Mutating a nanobody against a Musca odorant-binding protein

The target is general odorant-binding protein 57c-like, from Musca.

Target sequence: MHFLKIVFIIVTAAALTKAKTFAEVTHNKCRRMYGLSDNETTTMTNLLATIPNDIDVRYKCYMHCIMIGWGHLDEDGRFRIEWIKEDQHLSEDHLKVLENCIERHNGIDDQCEYVFTTTICAMEGYKDLE

Starting nanobody (VHH), numbered sequentially along the chain: QVQLQESGGGLVQPGGSLRLSCAASGDVSRIDNIGWYRQSPGKQRELVATINLPVNPAHVYSVKGRFTISRENAKNAWYLQMNSLKPEDTGVYYCHAVLDDGSESWGQGTQVTVSS

Here is the predicted structure of the unmutated complex.
């Protein structure tokens, strides 16, 4: 193989690996912290839209860990609304849904349950905006 | 690299208590999470309790209210307090670490036997 082609392939693979590595590192770190296999995580993600009451507490804590890794929670464990709006490019209507869900569930003390329940609330409200 | 060593296992009567210890050495500053897992005979390893260290306050999760994970003050050692033990709690208990890059390390395990 030509030396220049080898260098180009390595540089391109490193750039793609960095992007995938951040997402994969966060996913693997959070699932390993709560004892979830890759299959269990995928299965429960697919259940979110249909049977959210059957979601394992380990998965709720996985979601909490993911939100920390994405910078969506402040040091008090509350949603960083302004950052989420910019990071996710939320419309004003989506932002209103999120704010309503946060206010409705502010009384939940368990951090894993707080993040899970608020996220499910927002996902359901977003469907109404389509 | 991180190395983990468990201790404190043994034989205990139903209703009794045990405290397991996990000592960490090596790249301990990179540890983001410590967990305890158990493997009962013929079963897969399952999470018992975990502590997430880089958040303030540290986030604690336990599968059973009878089991509590804690950190020994200012040390690279962690405890699993197990109360009201039952025969179904019998198994090998492993300390587990997740580092800041998502990699993991396991201890060798300590046997807990709950029997009359």
């Amino acid at each position: 193989m030509h030396f220049l082609k080898i260098v180009f392939i390595i540089v391109t693979a490193a750039a793609l690996t960095k992007a995938k590595t951040f997402a994969e590192v966060t996913h693997n770190k959070c699932r390993r912290m709560y004892g979830l296999s890759d299959n269990e995580t995928t299965t429960m993600t697919n259940l979110l839209a249909t049977i959210p009451n059957d979601i394992d507490v380990r998965y709720k804590c996985y979601m909490h860990c993911i939100m920390i890794g994405w910078g969506h929670l402040d040091e008090d464990g509350r949603f960083r609304i302004e950052w989420i709006k910019e990071d996710q490019h939320l419309s004003e209507d989506h932002l209103k849904v999120l704010e309503n869900c946060i206010e409705r569930h502010n009384g939940i003390d368990d951090q894993c349950e707080y993040v899970f329940t608020t996220t499910i609330c927002a996902m359901e409200g977003y469907k109404d905006l389509e | 690299q991180v190395q983990l060593q468990e201790s404190g296992g043994g034989l205990v009567q139903p209703g009794g208590s045990l405290r397991l210890s996990c000592a960490a050495s090596g790249d301990v500053s990179r540890i983001d999470n410590i967990g305890w897992y158990r493997q009962s005979p013929g079963k897969q390893r399952e999470l018992v309790a975990t502590i997430n260290l880089p958040v303030n306050p540290a986030h604690v999760y336990s599968v059973k209210g009878r089991f509590t994970i804690s950190r020994e003050n200012a040390k690279n050692a962690w405890y699993l307090q197990m109360n009201s033990l039952k025969p179904e709690d019998t198994g090998v208990y492993y300390c587990h670490a997740v580092l800041d890059d998502g990699s993991e390390s396991w201890g060798q395990g300590t046997q807990v036997t709950v029997s009359s």

All structures and effects described here come from comparing computed predictions, and none is measured.

Round 1. Gly102Ala, in the binder's CDR3, strengthens predicted binding. Glycine offers only a backbone hydrogen bond to target Arg32. Alanine keeps that bond and also rests against target Asn28 and Lys29, so its methyl group may improve the fit along this helix. The mutant becomes the working design.

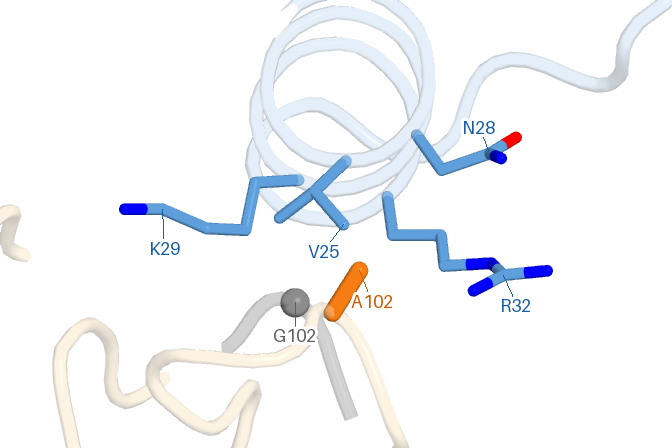
Gly102Ala, with the old side chain in gray, the new one in orange, and target Val25, Asn28, Lys29 and Arg32 in blue. In every panel, a dashed line is a polar contact in that particular model; the description keeps to bonds found in a majority of the models.

Round 2. Asn52Trp, in CDR2, leaves predicted binding about the same. Asparagine only grazes target Met33, whereas the broad indole ring lies against Met33, Cys65 and Ile68. This hydrophobic patch evidently has room for a large side chain, but covering it brings no clear gain, and Asn52 stays.

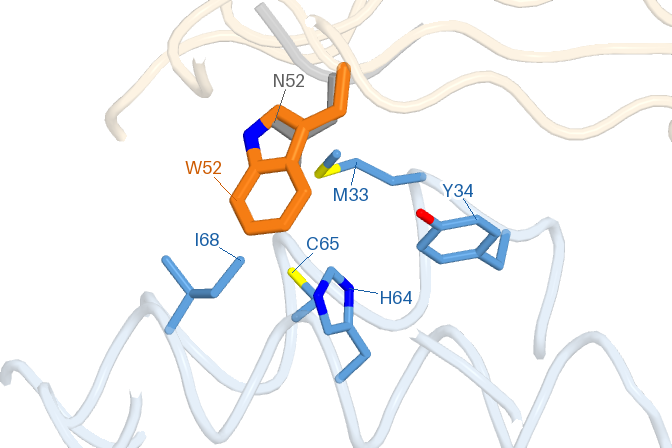
Asn52Trp beside target Met33, Tyr34, His64, Cys65 and Ile68.

Round 3. With Asn33Phe in CDR1, predicted binding is essentially unchanged. The ring keeps asparagine's contact with target Met33 and adds Lys29 and Cys65. Elsewhere, binder Thr50 trades its hydrogen bond to the Met33 backbone for packing, binder Val98 leaves Met33, and binder His59 loses its hydrogen bond to target Tyr34. The gains and losses may cancel, and the mutation is set aside.

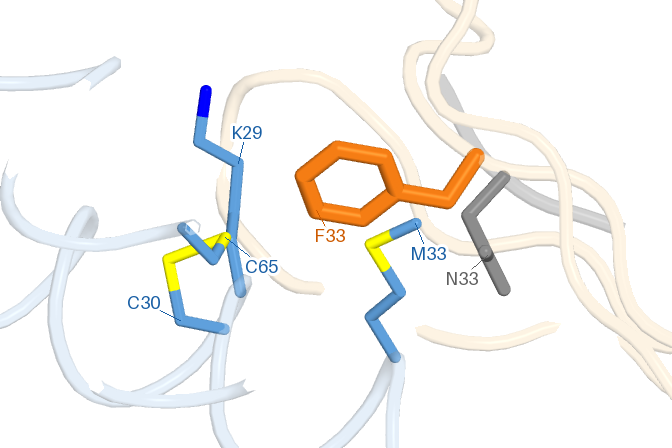
Asn33Phe with target Lys29, Cys30, Met33 and Cys65.

Round 4. His96Trp, in CDR3, weakens predicted binding. Histidine scarcely reaches target Arg32, while tryptophan presses on Arg32 and Met33, and binder His59 gains packing with target Tyr34 and Cys112. However, Tyr37 in the binder's framework loses its packing and hydrogen bond with the backbone of target Gly35. That loss may outweigh the added contact, and His96 is retained.

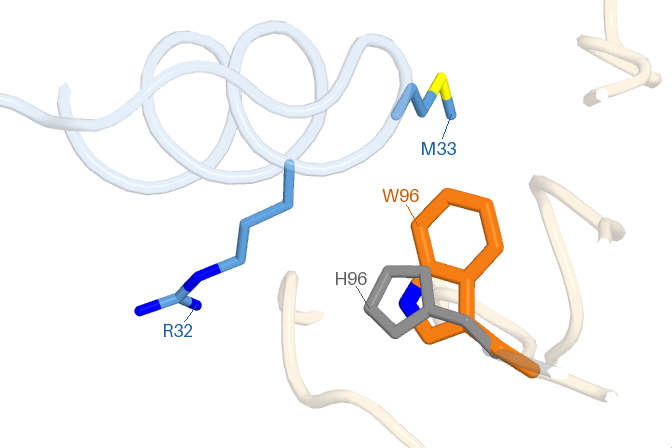
His96Trp next to target Arg32 and Met33.

Round 5. After Thr50Ile in CDR2, predicted binding is much weaker. Threonine hydrogen-bonds to the backbone of target Met33 and sits against Tyr34. Isoleucine touches both residues but has no hydroxyl for the bond. A plausible cause is the placement of a larger, nonpolar group against polar backbone atoms. The working design keeps Thr50.

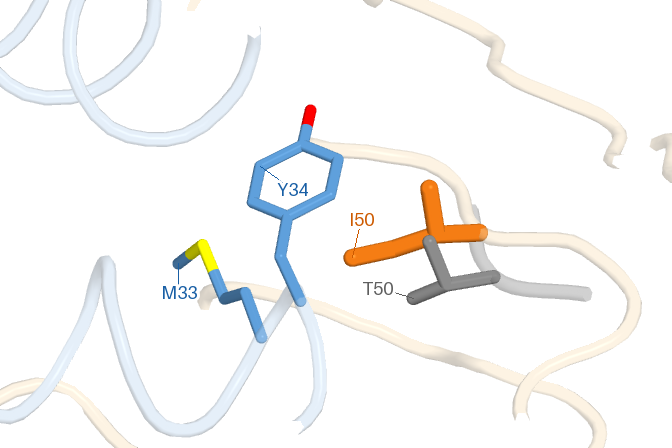
Thr50Ile with target Met33 and Tyr34.

Round 6. Val98Ala, in CDR3, makes predicted binding far weaker. Valine nestles against target Lys29, Arg32 and Met33, whose long side chains offer nonpolar surface. The mutant cannot be placed reliably on the target, so its contacts are unknown, although alanine may simply be too small to fill this space. Val98 stays.

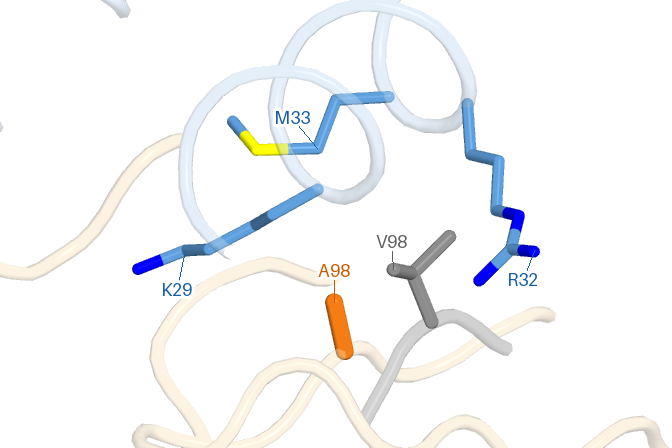
Val98Ala shown with target Lys29, Arg32 and Met33.

Round 7. Asn33Gly, in CDR1, gives stronger predicted binding. Asparagine lies against target Met33, which glycine only brushes. Binder Ala102 gains contact with target Val25, while binder His59 loses its hydrogen bond to target Tyr34 and binder Val98 leaves Met33. These contacts do not readily explain the gain, though a more flexible loop might let the binder settle differently. Gly33 joins Ala102 in the working design.

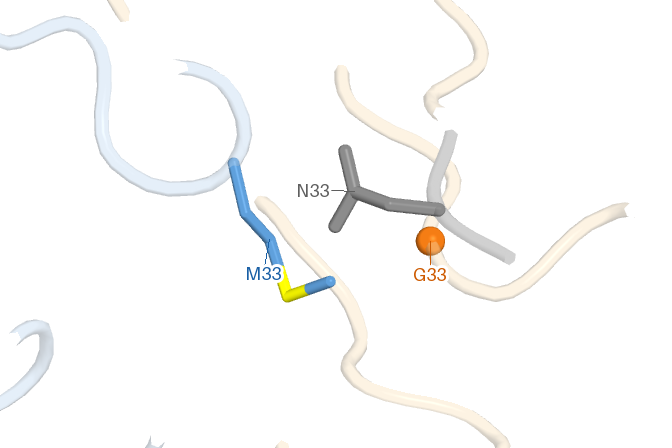
Asn33Gly beside target Met33.

Round 8. His59Leu, in CDR2, makes little difference to predicted binding. Leucine leans on target His64 just as histidine does, which suggests that this contact does not require the imidazole ring. The working design keeps His59.

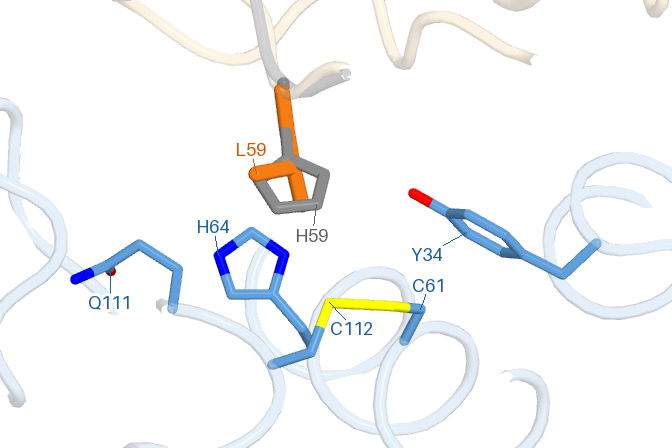
His59Leu among target Tyr34, Cys61, His64, Gln111 and Cys112.

Round 9. With Pro54Thr in CDR2, predicted binding becomes stronger. Proline has no consistent contact with the target, and threonine only lightly touches its Lys29 and Ile68. Farther along the loop, however, binder His59 gains a hydrogen bond to target Asp110. The benefit may be indirect, arising because the backbone is freed from proline's ring. Thr54 is carried forward.

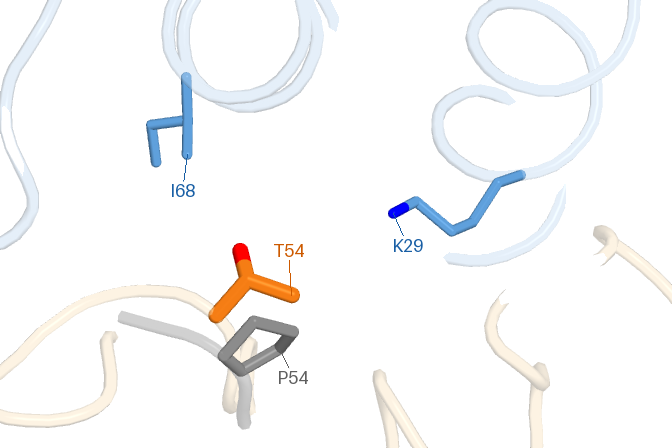
Pro54Thr with target Lys29 and Ile68.

Round 10. Glu104Lys reverses a charge in CDR3, and predicted binding is weaker. Glutamate lies along target Arg32 and forms a salt bridge with it, whereas lysine puts a positive charge beside the positive arginine. The hydrogen bonds from binder Tyr37 to target Gly35 and from binder His59 to target Asp110 also disappear. Replacing attraction with repulsion is the likely cause, and Glu104 is retained.

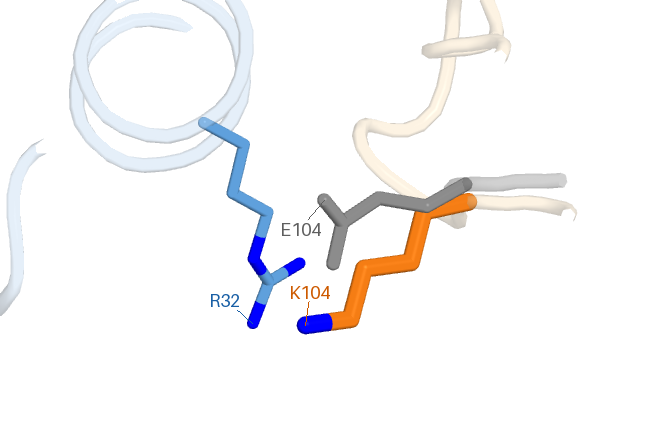
Glu104Lys next to target Arg32.

Round 11. The reversion Ala102Gly leaves predicted binding roughly level. Packing against target Val25, Asn28 and Lys29 is lost, but the backbone hydrogen bond to Arg32 persists. The methyl group that helps in round 1 seems to matter less with Gly33 and Thr54 in the binder, a reminder that a mutation's value can depend on its background. Ala102 remains in the working design.

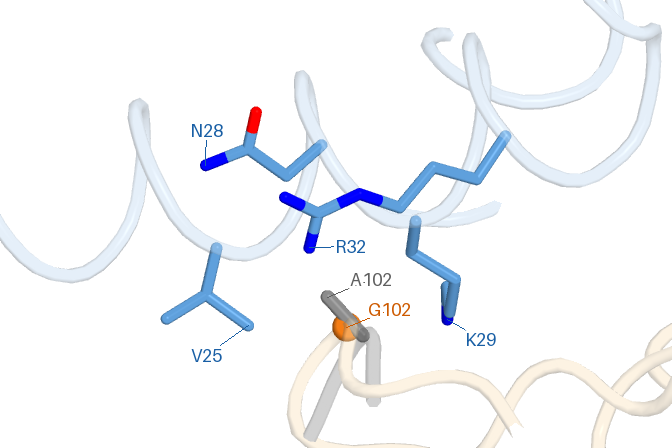
Ala102Gly with target Val25, Asn28, Lys29 and Arg32.

Round 12. Ile34Met, in CDR1, has no appreciable effect on predicted binding. Neither side chain makes a lasting contact with the target, so this exchange of hydrophobic residues probably leaves the interface undisturbed. It is not adopted.

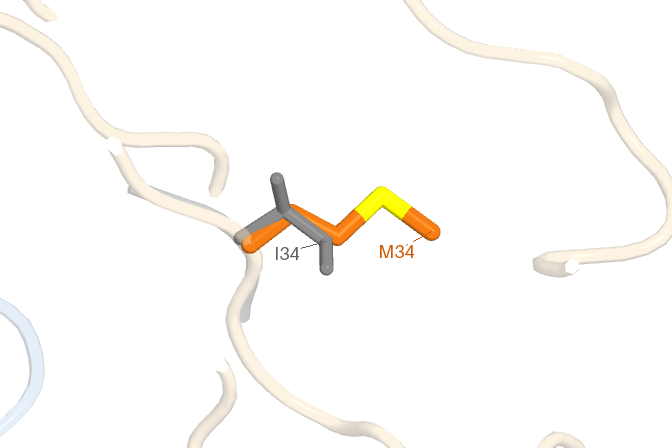
Ile34Met, with no target residue near enough to be drawn.

Round 13. Ala102Leu weakens predicted binding sharply. Like alanine, leucine touches target Val25, Asn28 and Lys29 and hydrogen-bonds through its backbone to Arg32, but the bond between binder His59 and target Asp110 is lost. Since glycine and alanine are both tolerated, leucine's bulk may shift the binder and disturb contacts elsewhere. Ala102 stays.

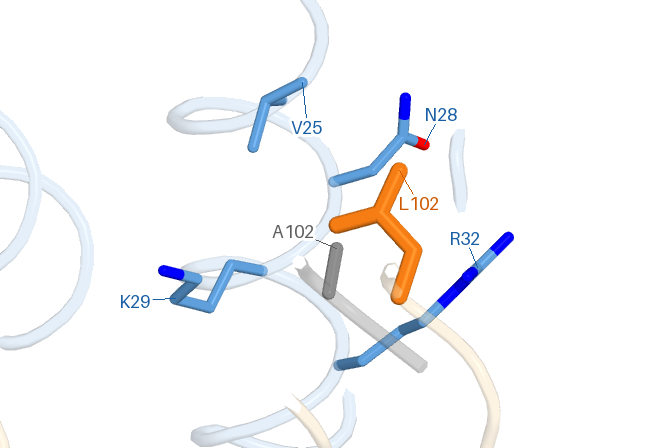
Ala102Leu beside target Val25, Asn28, Lys29 and Arg32.

Round 14. His59Tyr results in much weaker predicted binding. In the working design, histidine rests against target His64 and Gln111 and hydrogen-bonds to Asp110, while tyrosine holds no stable target contact. Binder Tyr37 also loses its packing and hydrogen bond with target Gly35, and binder Tyr61 separates from target Tyr34. The longer side chain probably fails to fit a site that accepts histidine and, earlier, leucine. His59 is kept.

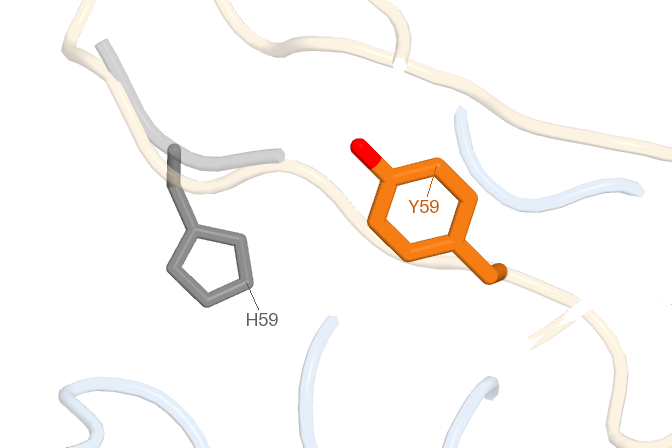
His59Tyr, with the old binder laid onto the new pose and no target residue near enough to be drawn.

Round 15. With Val98Trp, predicted binding is far weaker. Tryptophan keeps valine's contacts with target Lys29 and Arg32 and adds Met33, while binder Thr50 and His59 gain contacts with target Met33 and Tyr34, respectively. Against this, binder Asp32 stops packing against target Lys29, and binder Tyr37 loses its hydrogen bonds to the target backbone at Arg32 and Gly35. Taken with round 6, this suggests a site suited to a medium-sized side chain. Val98 is retained.

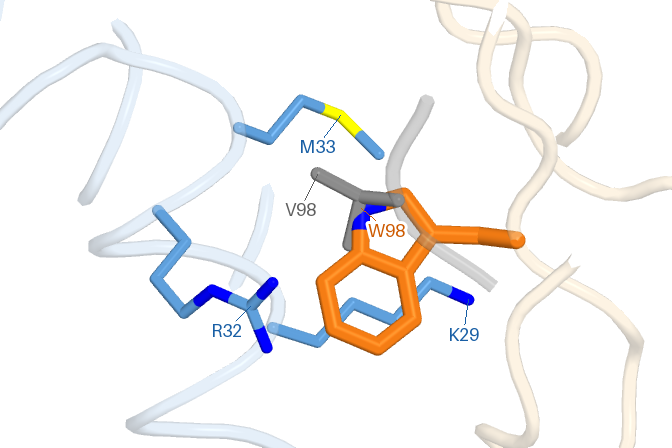
Val98Trp among target Lys29, Arg32 and Met33.

Round 16. Thr50Ala leaves predicted binding about where it is. Alanine still touches target Tyr34 but gives up the hydrogen bond to the Met33 backbone, and binder His59 gains contact with target Cys112. The bond thus appears dispensable here, which points to bulk as isoleucine's likelier problem in round 5. The working design keeps Thr50.

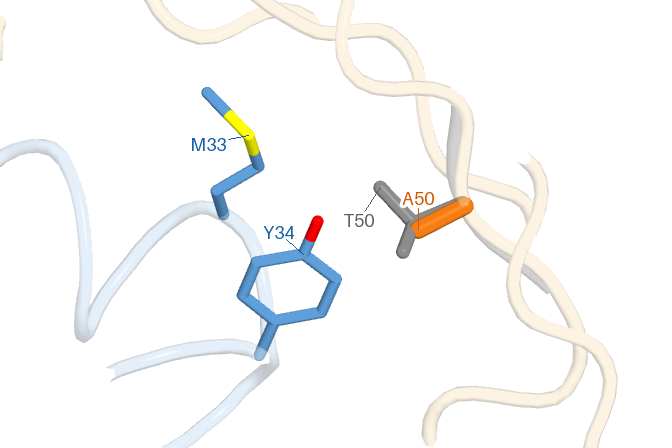
Thr50Ala with target Met33 and Tyr34.

The best design overall is Asn33Gly/Pro54Thr/Gly102Ala. Its predicted binding is much stronger than that of the starting nanobody, and its interface is modelled with confidence.

Final sequence: QVQLQESGGGLVQPGGSLRLSCAASGDVSRIDGIGWYRQSPGKQRELVATINLTVNPAHVYSVKGRFTISRENAKNAWYLQMNSLKPEDTGVYYCHAVLDDASESWGQGTQVTVSS

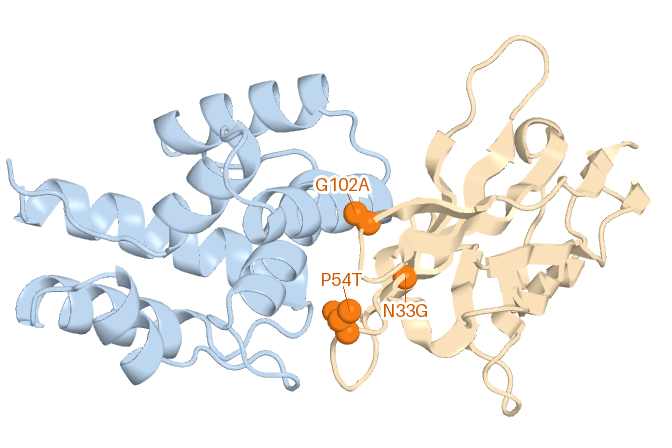
The whole final complex, with the target in pale blue, the binder in pale orange, and the side chains that differ from the start as orange spheres.

The predictions favor a binder that grips the target from Lys29 to Gly35. On the binder, acidic Asp32 and Glu104 pair with target Lys29 and Arg32, and the medium-sized, hydrophobic Val98 lies against those same side chains. The framework contributes too: Tyr37 hydrogen-bonds to the target backbone at Arg32 and Gly35, while binder Leu47 and Tyr61 cover target Tyr34. Binder His59 extends the interface to target His64, Asp110 and Gln111.

Around this core, the predictions favor compact binder residues: glycine at 33, threonine at 54, threonine or alanine at 50, and alanine or, in the final background, glycine at 102. They disfavor a positive charge at 104, a much smaller or larger residue at 98, and added bulk at 50, 59, 96 or 102. Large aromatic rings at 33 and 52 add contact without a predicted benefit. Several mutations that weaken predicted binding also break the bond from binder Tyr37 to target Gly35, so preserving the existing fit appears more valuable than covering more surface.